Engineer: The target is a GCN5-related N-acetyltransferase-like domain-containing protein from Mycobacterium.

Target sequence: MAALRAATDAEPQVAGKPGPALLTEALTRGEFYAPLVVGDRLDTDIAAANAAALPSLMVLTGVNSARDAVGAVAEQRPTYIGHDLRALLLDADGLAIGPQPQWQISVDGTTLTVAGAQPEEDDSDGLSIVRALAGAVAEAELAGRPFTVESADDTAAQALQHWSLLGTWP

Starting minibinder: SEDFKEVIESIDLDAAMILWLTPKNPKPLKIMLLEDGKIIEIDVDLDEEEFIKISSFMGFFRRRR

A model of the two together, with the target as the first chain:
Amino acid sequence: MAALRAATDAEPQVAGKPGPALLTEALTRGEFYAPLVVGDRLDTDIAAANAAALPSLMVLTGVNSARDAVGAVAEQRPTYIGHDLRALLLDADGLAIGPQPQWQISVDGTTLTVAGAQPEEDDSDGLSIVRALAGAVAEAELAGRPFTVESADDTAAQALQHWSLLGTWP
Amino acid sequence: SEDFKEVIESIDLDAAMILWLTPKNPKPLKIMLLEDGKIIEIDVDLDEEEFIKISSFMGFFRRRR
Repeated sequence: MAALRAATDAEPQVAGKPGPALLTEALTRGEFYAPLVVGDRLDTDIAAANAAALPSLMVLTGVNSARDAVGAVAEQRPTYIGHDLRALLLDADGLAIGPQPQWQISVDGTTLTVAGAQPEEDDSDGLSIVRALAGAVAEAELAGRPFTVESADDTAAQALQHWSLLGTWP
Repeated sequence: SEDFKEVIESIDLDAAMILWLTPKNPKPLKIMLLEDGKIIEIDVDLDEEEFIKISSFMGFFRRRR
């Protein structure tokens, strides 16, 4: 009988995610108490930053999506959202989760309705809707609970559909 | 600056990293890549505009009257 081939092609799992101890060690090396954590994974990178009470920049080059950021519970919610590391060359205030001049969001019970606002404000990276909606979900304390996202106009509908944000949540 | 741009283009961010400013260091930015249970430190030059932008993520350099 032929020997069963051993699973010799089992590659070591990519060592995943920094543990709290490694993050803590890194933080003891600097002269500053509030460094910036950058990562693509909400449940490890961003969660570790939040556990350490540090600001964080989520980038969209990897595991988690913009939709994941909108629905994230407080422990996993980033401070800033950007496409990639080039976000570090931008003004941080424009990248923060929270109200955005391009959008008006109203909440009635568990329904969030998004409308376009201030047409003169450019949305150069296309993420203003993500930052605004994540902020509204956080403010309404709806993360981790069922809610509905609606659009009040075609501009909002297109932006919400682009990021898969329209409709029922989760 | 070419140093900062080269560094951010060379990083495949499959793991977390930490940035902090080091005003007493010969290079103003330290990047710590947290990968495979190791901390890999990279010292990076910044031009003035880059320094201001990065510091805004940290609340550093808040103006006083």

Analyst: All structures and binding effects here are computed predictions, not laboratory measurements.

Engineer: Would you expect Phe57Leu, in the binder's second helix, to destabilise the complex?

Analyst: No, predicted stability stays about the same. Leucine loses target Leu95 but still meets Leu36, Tyr80, Leu88 and Ala92, which apparently suffices. The start remains the running best.

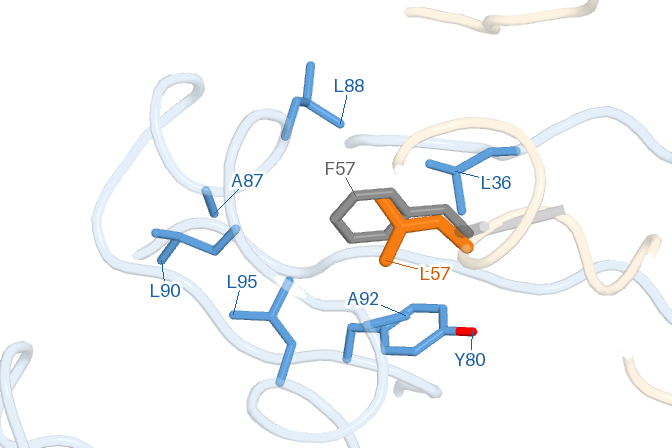
Phe57Leu, with the old side chain gray, the new one orange, and target residues including Leu36, Tyr80 and Leu95 blue. The close-ups each come from a single predicted structure, whose polar contacts are dashed; the text goes by what most predictions agree on, which may be fewer bonds.

Engineer: Is Ala16His + Ile18Phe + Leu19Met, along the first strand, bad news for binding?

Analyst: Yes, predicted binding is worse. His16 hydrogen-bonds to target Asp45, and Phe18 reaches beyond target Leu23 to Ala26, Leu27 and Val37, while Met19 trades target Val38 for Leu36. The added contacts don't explain the decline, and no single replacement can be blamed.

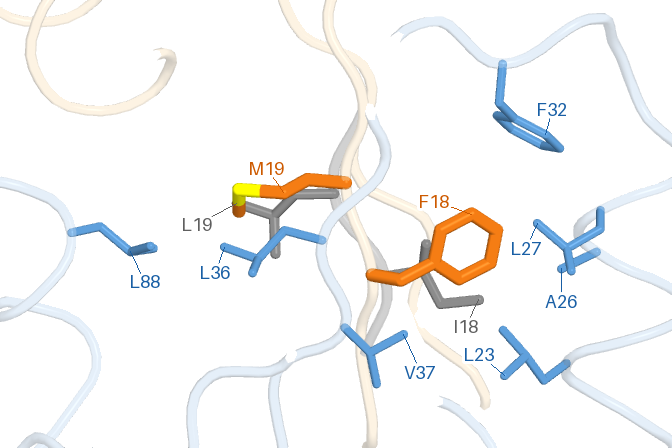
Ile18Phe and Leu19Met with target Leu23, Leu27 and Leu36.

Engineer: Would Ala16Met alone bind better or worse than the running best?

Analyst: Better, in the prediction. Alanine touches only target Asp45, whereas methionine also reaches Val37. Its longer, flexible chain probably buries more nonpolar surface, although binder Trp20 loses target Phe32. This design becomes the running best.

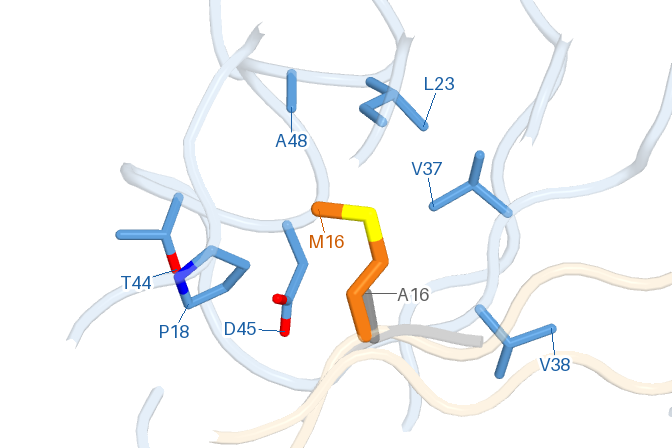
Ala16Met with target Leu23, Val37 and Asp45.

Engineer: Would Leu19Pro, in the same strand, destabilise the complex?

Analyst: Yes, the complex is likely destabilised. Leu19 pairs its backbone with target Leu36 and rests against Val38 and Leu88. Proline touches only target Phe32, the binder shifts, and its Met17 loses a backbone bond to target Val38. Lacking an amide hydrogen, proline probably breaks the strand pairing.

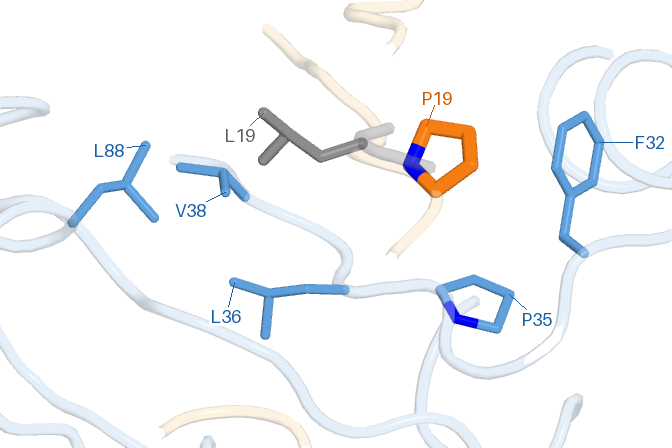
Leu19Pro with target Phe32, Leu36 and Val38.

Engineer: Is nearby Met17Tyr bad news for binding?

Analyst: Yes, it's predicted to be. The backbone bond to target Val38 survives, but side-chain packing against Val38 and Leu85 disappears. A rigid, hydroxyl-bearing ring may fit that nonpolar patch poorly.

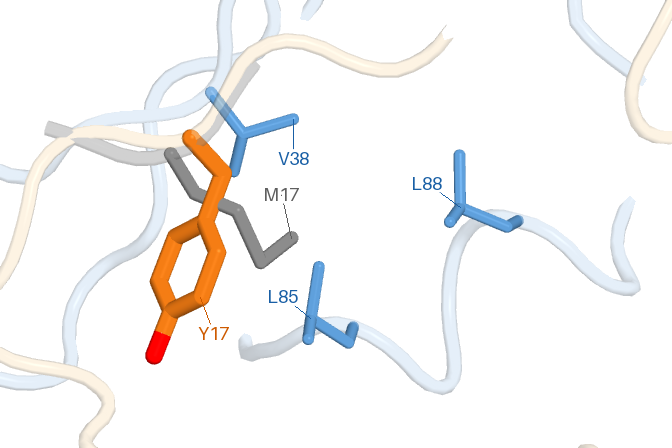
Met17Tyr with target Val38, Leu85 and Leu88.

Engineer: Would Phe4Leu, in the first helix, bind better or worse?

Analyst: Neither; modelled binding is about the same. The smaller side chain keeps target Leu89 and lets go of Leu88, so that contact seems dispensable. Phe4 stays.

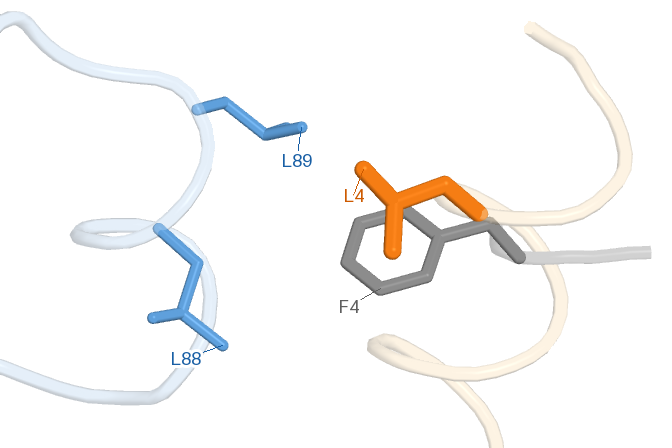
Phe4Leu with target Leu88 and Leu89.

Engineer: Would you expect Lys53Gln, in the second helix, to destabilise the complex?

Analyst: No, stability likely stays the same. Glutamine lies against target Leu89 and Leu90 as lysine does. Its amide adds hydrogen bonds to the target backbone at Leu88 and Leu89 without evident benefit, so Lys53 stays.

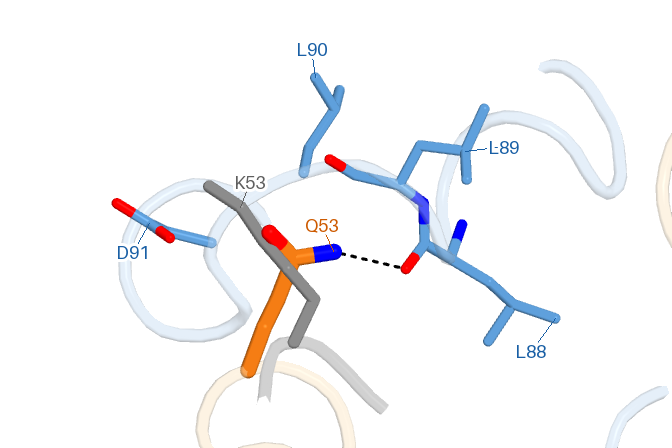
Lys53Gln with target Leu88, Leu89 and Leu90.

Engineer: Is Phe60Arg, in the binder's tail, bad news?

Analyst: Neither good nor bad for predicted binding. Phenylalanine has no consistent partner, while arginine forms a salt bridge with target Asp93. Competition from water may limit that bridge's value, and the replacement isn't kept.

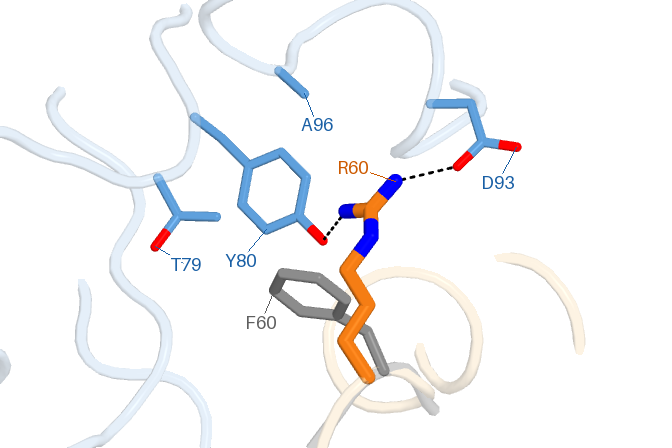
Phe60Arg with target Tyr80 and Asp93.

Engineer: Would Leu19Val + Thr22Tyr + Phe57Ile bind better or worse than the running best?

Analyst: Worse, by prediction. Val19 keeps its backbone bond but loses its packing, Ile57 retains only target Leu88 and Ala92, and the binder shifts. In a loop, Tyr22 gains a hydrogen bond to the backbone of target Glu31. Thinner hydrophobic packing is a plausible cause, though the replacements can't be separated.

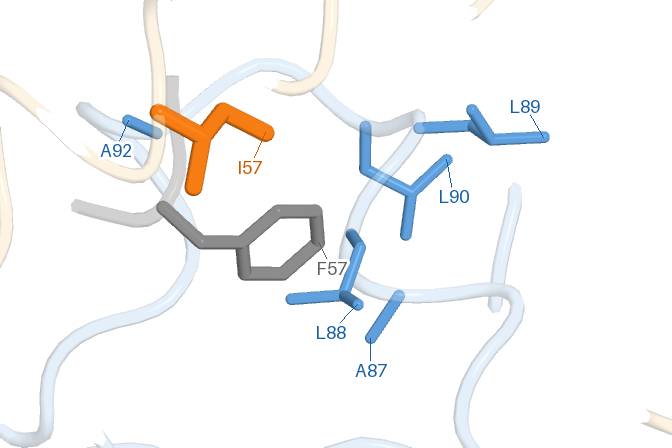
Phe57Ile with target Leu88 and Ala92, the old binder overlaid on the new pose.

Engineer: Would Lys53Gly destabilise the complex?

Analyst: Yes, the modelled complex is less stable. Glycine gives up the contacts with target Leu89 and Leu90 and may also loosen the helix. Since glutamine is tolerated, having a side chain seems to matter more than charge.

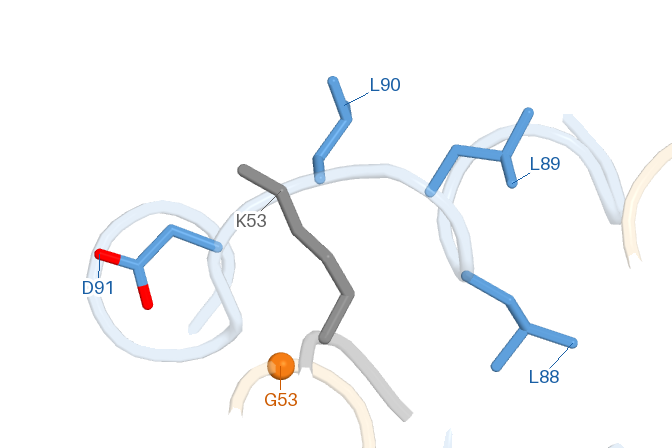
Lys53Gly with target Leu89 and Leu90.

Engineer: Is Ala15Thr, in the loop before the first strand, bad news?

Analyst: No, expected binding hardly changes. Both residues merely graze target Val38 and Asp45, so threonine seems to have little to grip. It isn't carried forward.

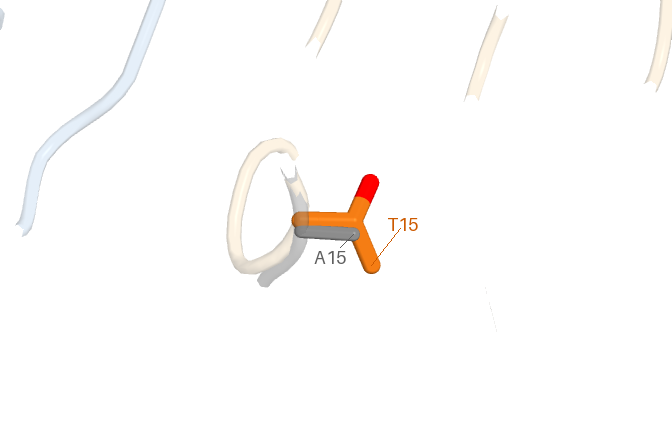
Ala15Thr, with no target residue close enough to be drawn.

Engineer: Would Glu9Tyr + Ile11Leu + Leu34Ile bind better or worse?

Analyst: Far worse, in the prediction, and the binder sits differently. In the first helix, Tyr9 swaps a salt bridge with target Arg86 for packing against Val38 and Leu85. Loop residue Leu11 loses target Leu85, while second-strand Ile34 keeps target Leu22. The rearrangement may explain the drop, but its source isn't isolated.

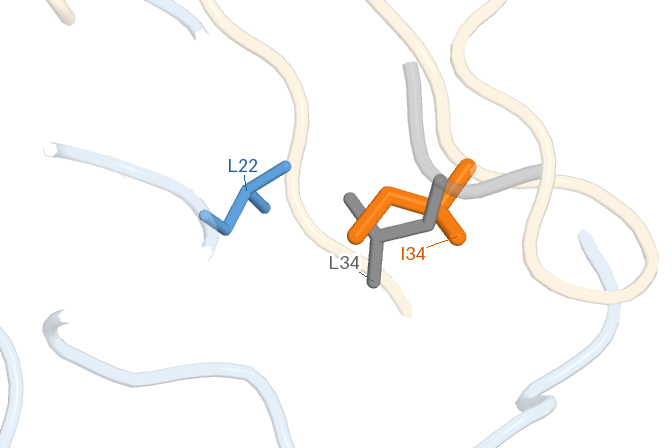
Leu34Ile with target Leu22, the old binder overlaid on the new pose.

Engineer: Would you expect Lys53Arg to destabilise the complex?

Analyst: No, stability is likely about the same. The binder shifts, and arginine exchanges packing against target Leu89 and Leu90 for a salt bridge with Asp91. The trade appears even, so lysine stays.

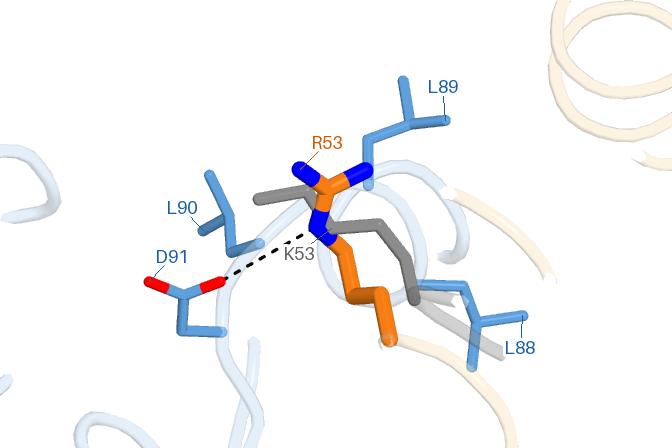
Lys53Arg with target Leu89, Leu90 and Asp91.

Engineer: Is Met16Trp bad news for binding?

Analyst: Yes, computed binding is worse. Tryptophan keeps target Val37 and Asp45 and adds Ala48, but the binder moves and its Leu13 leaves target Val38 and Gly39. The site seems to reward methionine's reach while accommodating a bulky ring poorly.

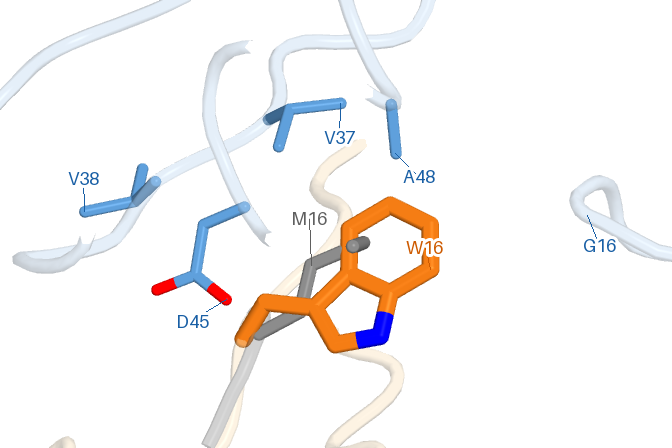
Met16Trp with target Val37, Asp45 and Ala48, the old binder overlaid on the new pose.

Engineer: Would Ala15Gly + Ser56Lys + Phe61Lys bind better or worse?

Analyst: Better, by prediction, making it the running best. In the second helix, Ser56 hydrogen-bonds to the backbone of target Ala92; Lys56 instead forms salt bridges with target Asp91 and Asp93, and its backbone bonds to Tyr80. Gly15 only brushes the target, and Lys61, in the tail, gives up phenylalanine's packing around target Ala34 and Pro55. Charge pairing may help, but no replacement earns the credit alone.

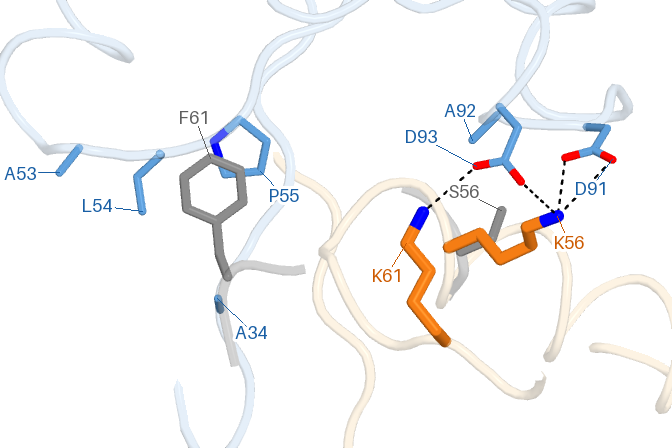
Ser56Lys and Phe61Lys with target Ala34, Pro55, Asp91 and Asp93.

Engineer: Would Ile8Met + Glu9Arg + Leu19Val destabilise the complex?

Analyst: Yes, it is likely destabilised. In the first helix, Met8 keeps target Leu85 and adds Arg86, while Arg9 loses glutamate's faint contact with that arginine. Val19 keeps its backbone bond but no longer reaches target Leu88. Charge repulsion or the shorter valine could each contribute.

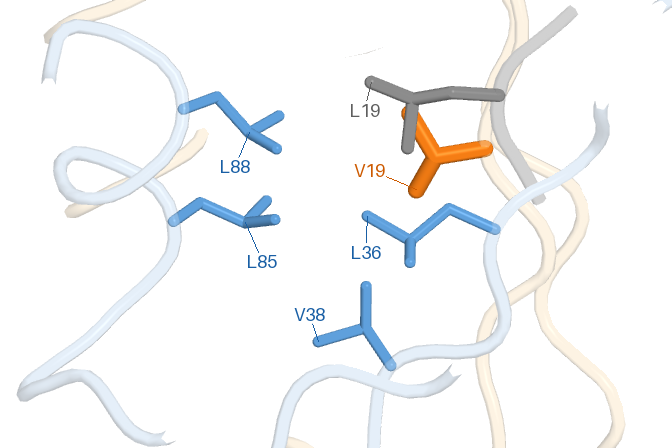
Leu19Val with target Leu36, Val38 and Leu88.

Engineer: Is Met17Leu + Leu21Tyr + Lys56Ser bad news?

Analyst: Yes, predicted binding is far worse. Leu17 preserves methionine's contacts, and Tyr21, ending the first strand, gains a backbone bond to target Tyr33. Ser56 loses the bridges to target Asp91 and Asp93. That loss may contribute, but the other replacements could share responsibility.

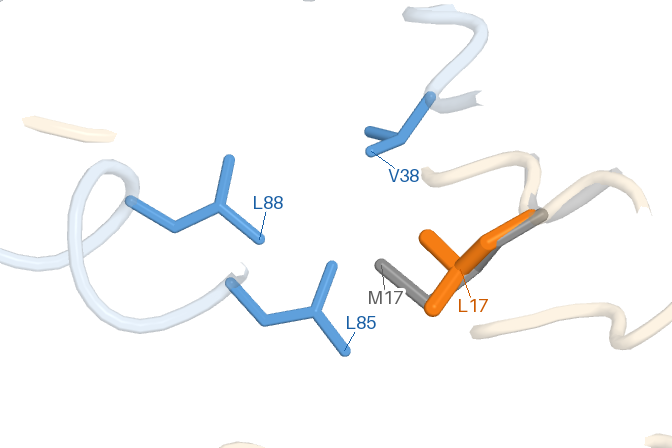
Met17Leu with target Val38, Leu85 and Leu88.

Engineer: Would Trp20Phe, in the first strand, bind better or worse?

Analyst: Neither; it is predicted to bind about the same. Phenylalanine keeps target Leu27 and Pro35 and adds Phe32, so a smaller ring seems adequate. Trp20 stays.

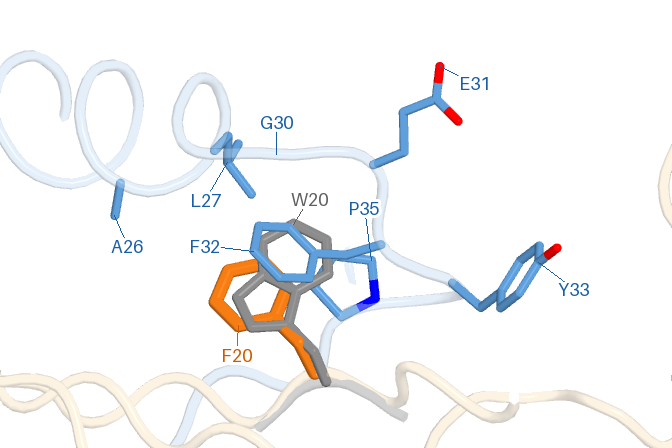
Trp20Phe with target Leu27, Phe32 and Pro35.

Engineer: Which design is best overall?

Analyst: The predictions favor the one carrying Ala15Gly + Ala16Met + Ser56Lys + Phe61Lys, which improves on the start and has a confidently modelled interface.

Final sequence: SEDFKEVIESIDLDGMMILWLTPKNPKPLKIMLLEDGKIIEIDVDLDEEEFIKISKFMGFKRRRR

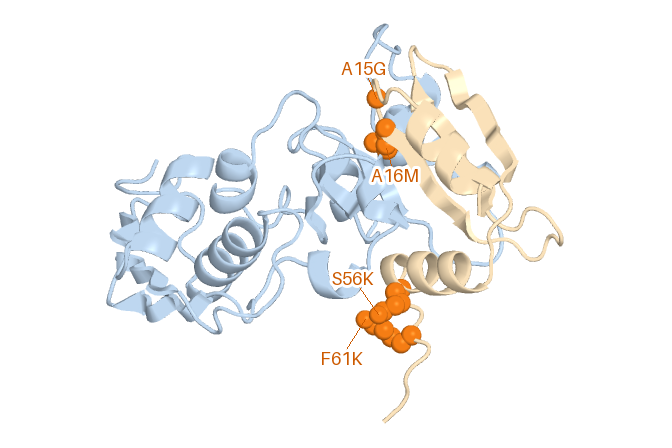
The whole final complex, target pale blue and binder pale orange, with side chains that differ from the start as orange spheres.

Engineer: What does this target want from a binder?

Analyst: The predictions favor a strand whose Met17 and Leu19 pair backbones with target Val38 and Leu36, while their nonpolar side chains reach target Leu85 and Leu88. At binder position 16, flexible methionine beats alanine and tryptophan, and either tryptophan or phenylalanine serves at 20.

In the binder's second helix, they favor phenylalanine or leucine at 57 against target Leu36, Tyr80 and Leu88, and a long polar side chain at 53. Lysine at 56 suits target Asp91 and Asp93, though its support comes only from combined replacements.

They disfavor proline at binder position 19, tyrosine at 17 and glycine at 53. Valine at 19 and loss of glutamate at 9 are also suspect, but appear only in combinations. Extra hydrogen bonds or salt bridges alone don't ensure better predicted binding.